# A minibinder for a Caulobacter OmpA-like domain protein

Target sequence, possibly a single domain of the protein: MQRRTFIIGTAALSAIPALASAEAGWSPPLIIRFAPGSAEIDRHAVGQLEGFKAAFEARANPRNGDSIRVTGHMDEAERRQNLRDLPQQRADAVVEALADLGMQRGRARARRSLDRLVDVAGPSADNRVVLLSWRVAS

Starting binder, 68 residues: SDEELRKEALKLAKKLKKKSEEKVKKAGGKEREMAIDYLDWVPIAEKTFKEAGASPLEMMILKKYLAL

Predicted starting complex, target first:
Amino acid sequence: MQRRTFIIGTAALSAIPALASAEAGWSPPLIIRFAPGSAEIDRHAVGQLEGFKAAFEARANPRNGDSIRVTGHMDEAERRQNLRDLPQQRADAVVEALADLGMQRGRARARRSLDRLVDVAGPSADNRVVLLSWRVAS
Amino acid sequence: SDEELRKEALKLAKKLKKKSEEKVKKAGGKEREMAIDYLDWVPIAEKTFKEAGASPLEMMILKKYLAL
Repeated sequence: MQRRTFIIGTAALSAIPALASAEAGWSPPLIIRFAPGSAEIDRHAVGQLEGFKAAFEARANPRNGDSIRVTGHMDEAERRQNLRDLPQQRADAVVEALADLGMQRGRARARRSLDRLVDVAGPSADNRVVLLSWRVAS
Repeated sequence: SDEELRKEALKLAKKLKKKSEEKVKKAGGKEREMAIDYLDWVPIAEKTFKEAGASPLEMMILKKYLAL
């Protein structure tokens, strides 16, 4: 598979209006990536989450309550395999990993999205992700 | 190439950092608060790009936030 296929996926992100809408009031997302069919948090992902937690807790303007949105996604190959729980499982795994690292329960809320991030008809590393964002001023 | 995407992603993150620093100094209200949150985020992105590179999704996201 050529890298230009993934760059052409920028045009496939024509659903960007929905992504842009979802970004209002949220930080740029941290992207945690998953292997096909898996919700396993590997060592690299743990390192990413450690950095995210540290930055979140050290923010210059901390805010109240549940301030982190954790959104799980899946690719089209996984959808065709009827792995419909996988986006939620991925988001839940990330929330639990943050808690294992010492984040106070309730700070991060797991959710799933059935929206494709990139419009790819098969396997896609850019769709096998969890997006983490913290709330910004509203 | 992967190396080209990594270099470009780091460049865009640096641009977002500089733009956000300017807004912290010059803007007020919500615009300033958003810039502060972006500055807190940038080191996470830079570490990720240095260690793992970047994909087209990360490039799209950076370009979108730079346009805000």

## The site

Binder helix 2 lies across target Pro28, Trp134 and Val136 and the loop around Arg59. Helix 3 and the loop before it cover target Leu19, Glu23, Pro29, Ile31, Arg33, Leu117 and Asp126.

All structures and binding effects described here are computed predictions, not laboratory measurements. Each mutant carries one swap and is compared with the incumbent, the best design so far.

## Helix 2 near the target's C-terminus

D37S likely makes the binder tighter than the starting design. Binder Asp37 forms a salt bridge with target Arg63, hydrogen-bonds to Trp134 and touches Val136, whereas the smaller serine rests against target Ser27. Binder Asp40 gains a salt bridge to target Arg59, and binder Trp41 a hydrogen bond to the backbone of target Pro29, so the helix may settle better despite losing some contacts. This mutant becomes the incumbent.

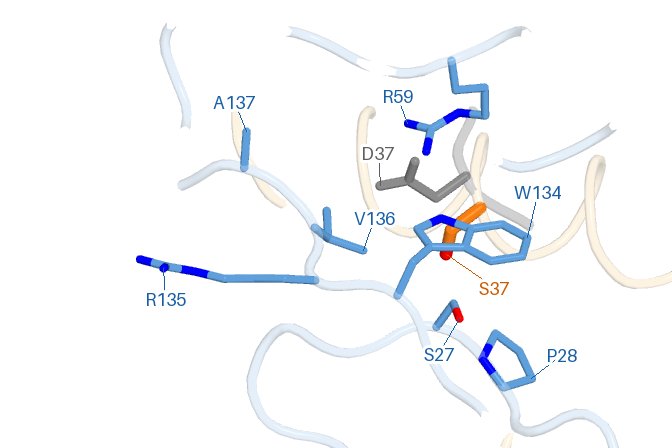
D37S near target Ser27, Trp134 and Val136, with the old side chain gray, the new one orange and target residues blue. These views use one predicted model apiece and draw its polar contacts as dashes; only those that persist from model to model count as bonds in the text.

Owing to E33N, the predicted complex weakens sharply. In the incumbent, Glu33 forms a salt bridge with target Arg59, which a neutral asparagine cannot do. The mutant has no reliable placement on the target, however, so the cause is uncertain.

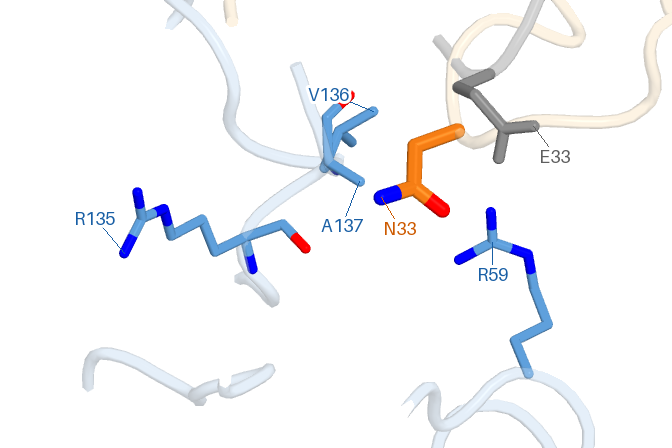
E33N overlaid on the incumbent's pose, near target Arg59, Val136 and Ala137.

## The start of helix 3

As a result of L57S, predicted affinity falls steeply. Binder Leu57 nestles among target Ile31, Leu117 and Asp126, with a hydrogen bond from its backbone to that aspartate. The mutant cannot be placed with confidence; serine is presumably too small and polar to cover this largely hydrophobic patch.

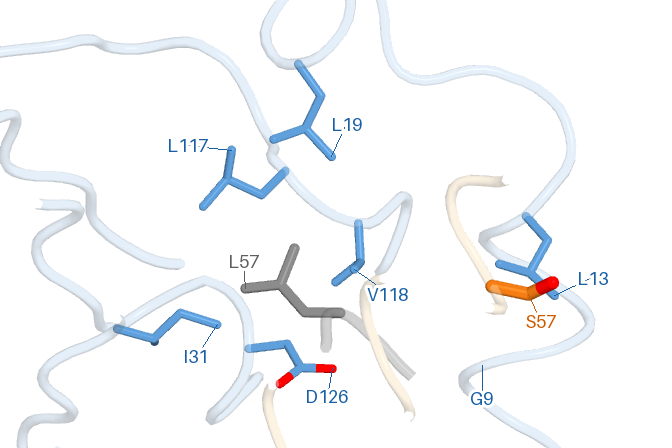
L57S overlaid on the incumbent's pose, among target Ile31, Leu117 and Asp126.

## Helix 2 around target Trp134 and Arg59

D40L likely yields a tighter binder than the incumbent. Binder position 40 gives up its salt bridge with target Arg59, stays against Trp134 and now reaches Ala55. A nonpolar side chain seems to suit this surface better than a charge, which is costly to shield from water. Leu40 is carried forward.

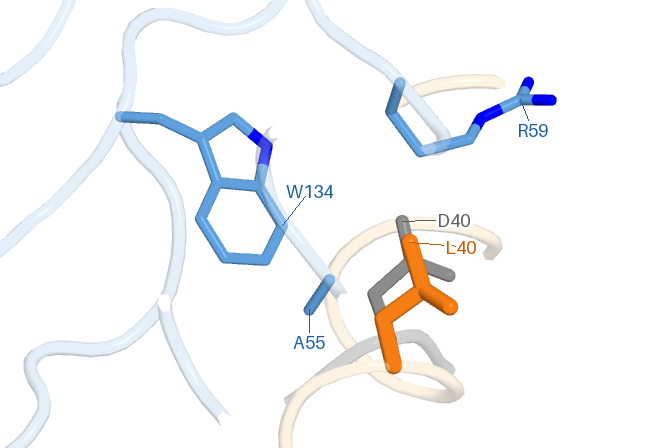
D40L beside target Ala55, Arg59 and Trp134.

With S37Q, the modelled complex becomes much weaker. Binder Ser37 touches target Ser27 and Trp134; glutamine hydrogen-bonds to the tryptophan but leaves Ser27. Binder Lys30 and Lys64 also lose touch with target Ser138 and Glu23, respectively, suggesting that the longer side chain disturbs how the binder sits.

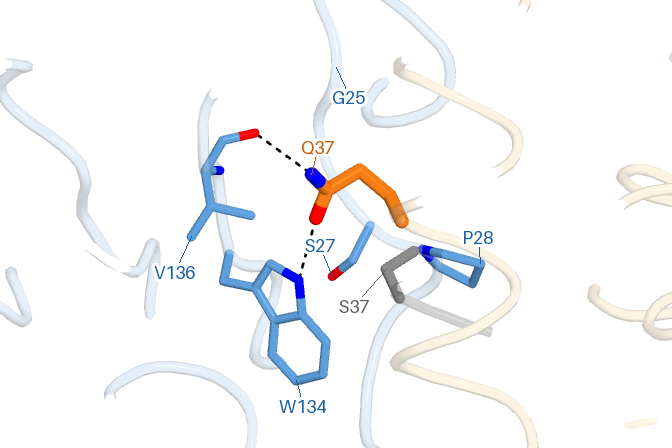
S37Q beside target Ser27, Trp134 and Val136.

Computed affinity decreases as a result of L40R. Arginine keeps the leucine's contact with target Trp134 but trades Ala55 for Arg59. Returning a charge to this position, now beside a like charge, is probably unfavorable. The binder keeps Leu40.

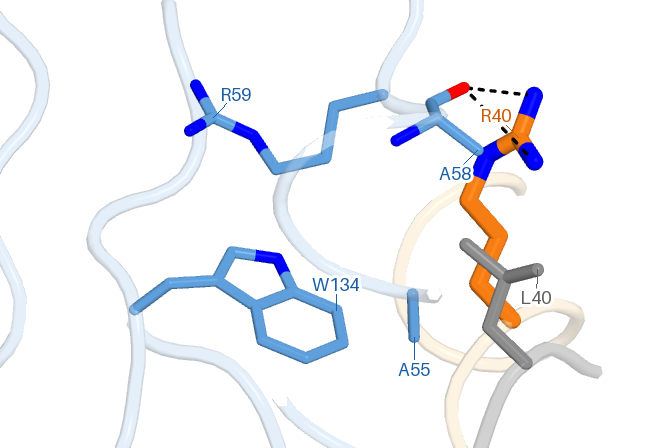
L40R with target Ala55, Arg59 and Trp134.

I36Y is expected to make the binder tighter. Binder Ile36 has no lasting contact with the target, while the longer tyrosine reaches target Arg59 and Ala60. The ring plausibly helps by extending the interface over this loop. The mutant takes over as incumbent.

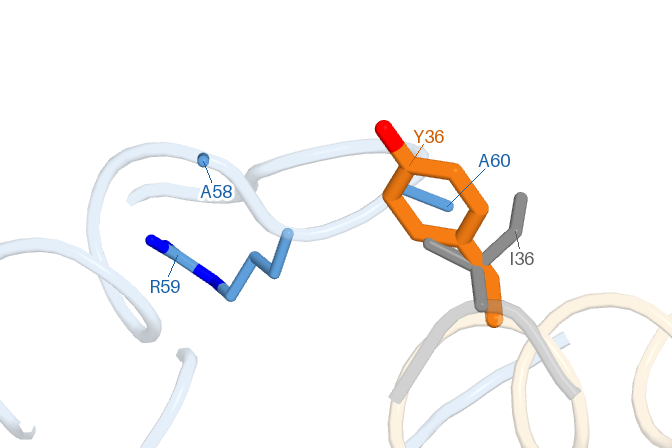
I36Y next to target Ala58, Arg59 and Ala60.

Owing to S37D, which restores the starting residue, the computed complex weakens. Aspartate hydrogen-bonds to target Trp134 and touches Val136 in place of Ser27, but binder Met34 comes away from target Gly25, and binder Tyr36 from target Arg59. As with glutamine, a local hydrogen bond appears not to repay losses elsewhere.

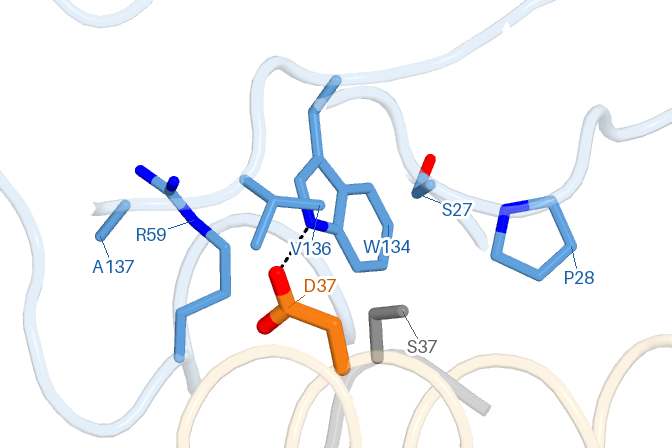
S37D among target Ser27, Arg59, Trp134 and Val136.

## Around target Pro28 and Pro29

As a result of I61W, modelled affinity drops greatly. Binder Ile61 fits against target Pro29 and Ile31. No dependable bound structure emerges for the mutant, and a reasonable guess is that the indole ring is too bulky for that space.

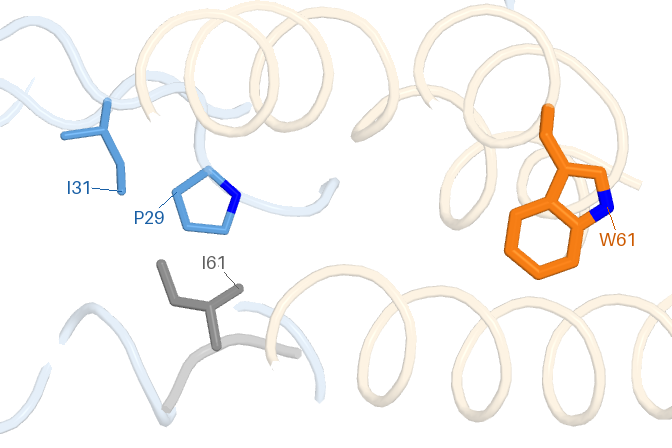
I61W overlaid on the incumbent's pose, beside target Pro29 and Ile31.

Y38I likely tightens binding relative to the incumbent. Both side chains lie against target Pro28, so the differences are elsewhere: binder Ser37 gains a hydrogen bond to target Trp134, and binder Met60 meets target Leu19, while some other contacts lapse. The more compact isoleucine may let the helices seat better. It is carried forward.

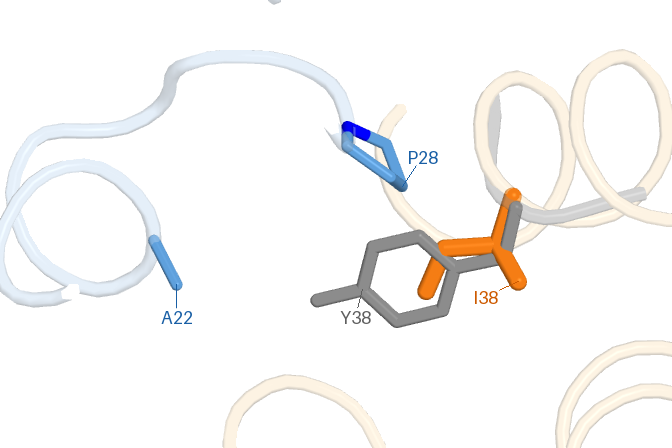
Y38I with target Ala22 and Pro28.

Owing to Y65A, the complex is predicted to weaken. Binder Tyr65 covers target Ala22, Ser27 and Pro28 and hydrogen-bonds to the backbone of Trp26 and Ser27. Alanine only grazes target Ala22 and Pro28, and binder Lys64 loses its salt bridge to target Glu23. Ring and hydroxyl may both matter, but this swap does not separate them.

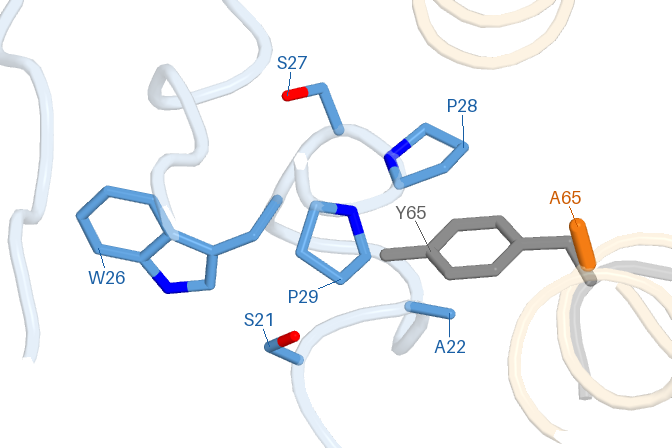
Y65A near target Ala22, Trp26, Ser27 and Pro28.

## Helix 2 along target Trp134 to Ala137

With E33L, predicted affinity holds. Binder Glu33 now hydrogen-bonds to target Asn61 and touches Val136 and Ala137, while leucine retains only the Ala137 contact. The hydrogen bond seems to contribute little, and the incumbent stays.

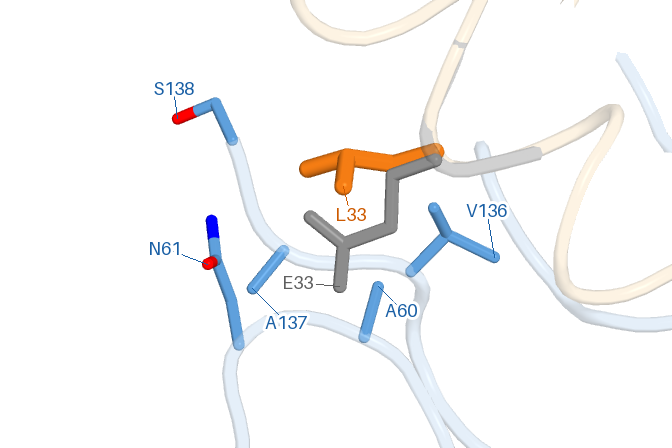
E33L near target Asn61, Val136 and Ala137.

S37F likely makes the binder looser. Phenylalanine gives up the serine's hydrogen bond to target Trp134 and spreads over Arg59, Trp134 and Val136. Meanwhile binder Tyr36 loses target Ala60, and binder Leu40 loses target Ala58, so the ring may gain its contacts at its neighbors' expense.

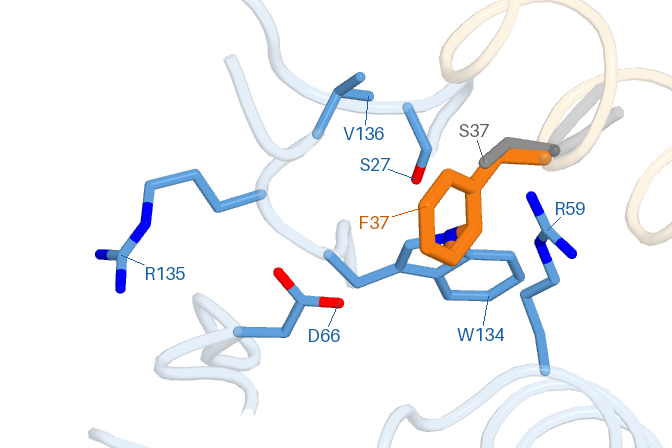
S37F among target Arg59, Trp134 and Val136.

## Helix 3 beside target Leu19

After M60R, the modelled complex stays about as stable as before. Arginine keeps the methionine's contact with target Leu19 and adds a hydrogen bond to the backbone of Leu117. The salt bridge from binder Lys64 to target Glu23 disappears, however, and gains and losses may cancel. The binder retains Met60.

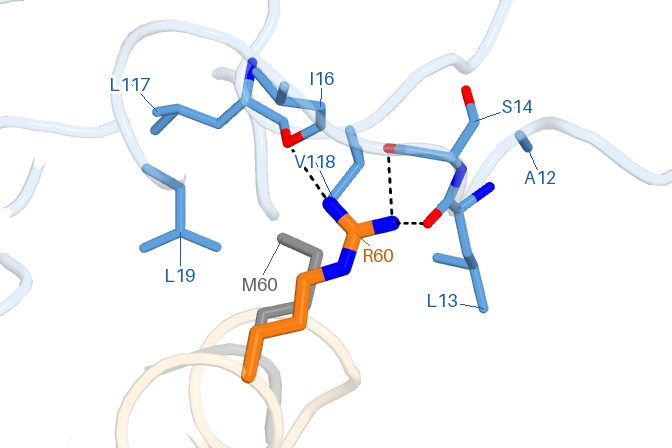
M60R near target Ile16, Leu19 and Leu117.

## Helix 2 facing target Ala55 to Asn61

Computed affinity is essentially unchanged by E33V. Valine cannot make the glutamate's hydrogen bond to target Asn61 and lies along Val136, Ala137 and Ser138. Binder Ser37 also loses its hold on target Trp134 at no evident cost, which suggests that serine's advantage does not rest on that hydrogen bond. The swap is not kept.

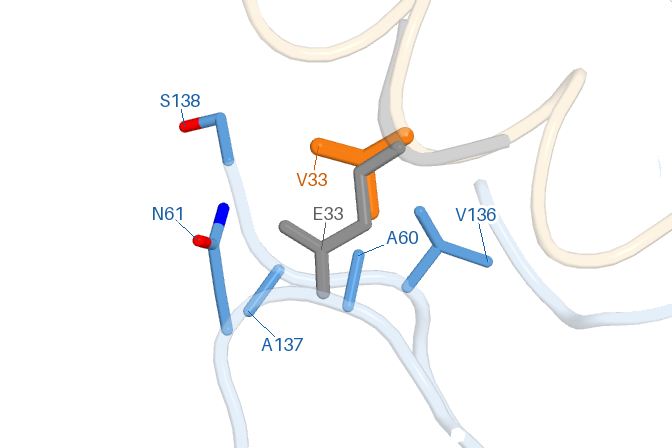
E33V beside target Asn61, Val136, Ala137 and Ser138.

L40A likely leaves the binder neither tighter nor looser. Binder Leu40 contacts target Ala55, Ala58, Arg59 and Trp134, whereas alanine just brushes Ala55. Since that packing proves dispensable, leucine's advantage over aspartate and arginine probably comes mostly from being uncharged. The incumbent keeps leucine.

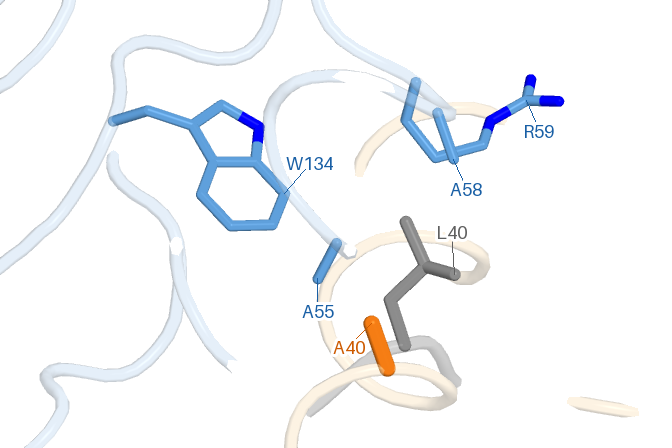
L40A with target Ala55, Ala58, Arg59 and Trp134.

## Helix 3 over target Ile31

Owing to I61L, the predicted complex weakens. Both isomers touch target Leu19, Pro29 and Ile31, so the contacts do not explain the difference. Isoleucine's branching may simply fit this surface more closely.

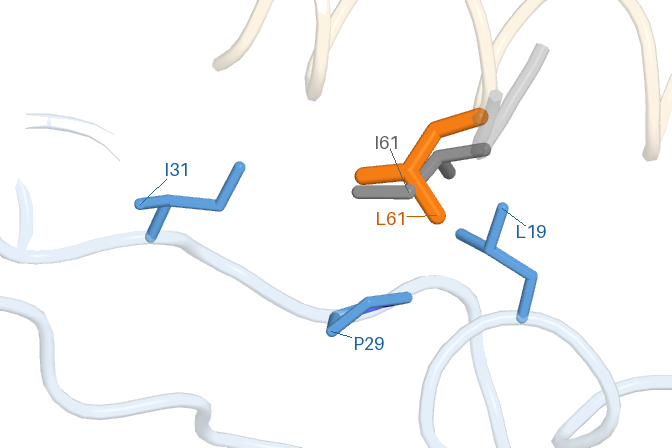
I61L among target Leu19, Pro29 and Ile31.

As a result of L57H, expected affinity decreases sharply. Histidine still meets target Ile31 and Leu117 and reaches Leu131, but the binder shifts on the target. The hydrogen bonds to target Asp126 from binder Ser55 and the backbone of position 57 both vanish. A flat, polar ring appears to fit poorly in leucine's place.

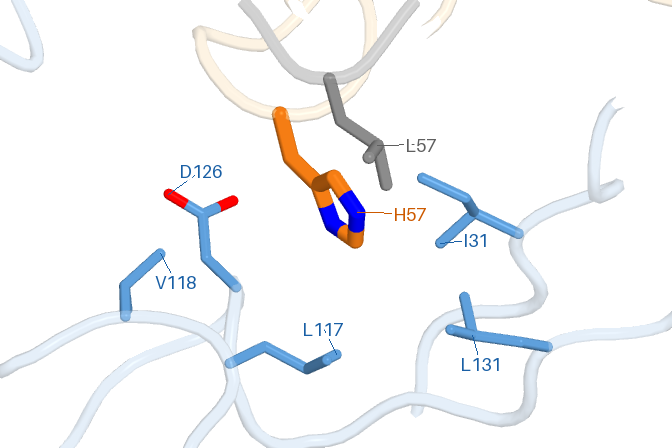
L57H among target Ile31, Leu117, Asp126 and Leu131.

L57Y likely gives a looser binder than the incumbent. Like histidine, tyrosine touches target Ile31, Leu117 and Leu131, and the same hydrogen bonds to Asp126 are lost. Binder Ile61 also parts from target Leu19 and Ile31, as though the larger ring props the helix away. Leu57 stays in the binder.

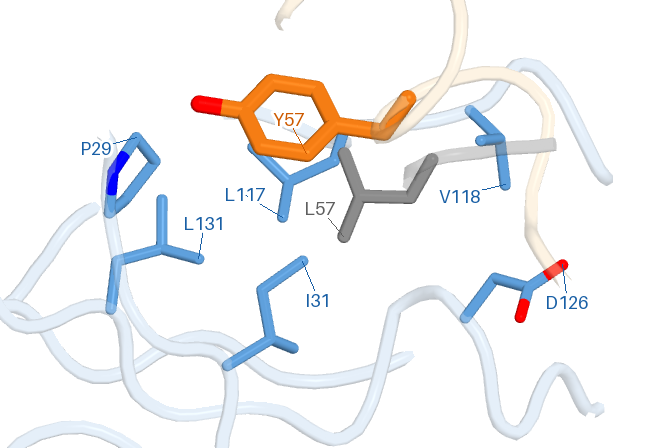
L57Y with target Ile31, Leu117, Asp126 and Leu131.

## The whole interface

The best design of the series is D37S/D40L/I36Y/Y38I. It is predicted to bind far better than the starting design, and its interface is modelled with confidence.

Final sequence: SDEELRKEALKLAKKLKKKSEEKVKKAGGKEREMAYSILLWVPIAEKTFKEAGASPLEMMILKKYLAL

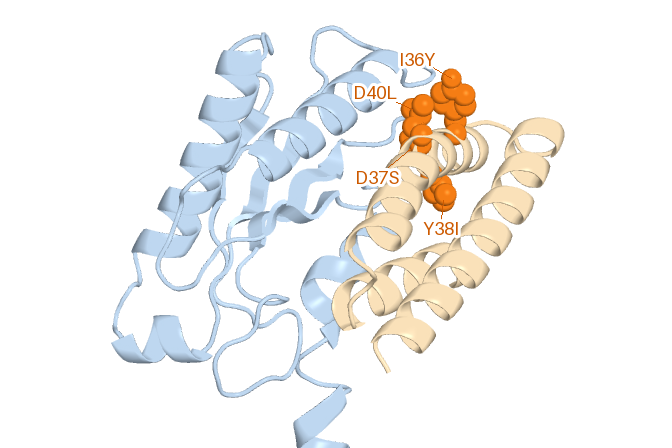
The final complex, with the target pale blue, the binder pale orange and the side chains of D37S/D40L/I36Y/Y38I as orange spheres.

On binder helix 3, the predictions favor closely fitting aliphatic side chains: Leu57 against target Ile31 and Leu117, and Ile61 against target Pro29 and Ile31. Avoid rings at either position, serine at 57 and even leucine at 61. Binder Tyr65 is worth keeping for its packing and its hydrogen bonds to the target backbone, while position 60 accepts methionine or arginine.

On binder helix 2, the predictions favor tyrosine at 36 to reach the target's Arg59 loop, and isoleucine at 38 against target Pro28. Binder position 33 tolerates glutamate, leucine or valine, although asparagine fares very badly in an earlier background. Beside target Trp134, the binder does best with a small serine at 37 and an uncharged leucine or alanine at 40. Avoid aspartate, glutamine and phenylalanine at 37 and either charge at 40, even where they offer a new hydrogen bond or salt bridge.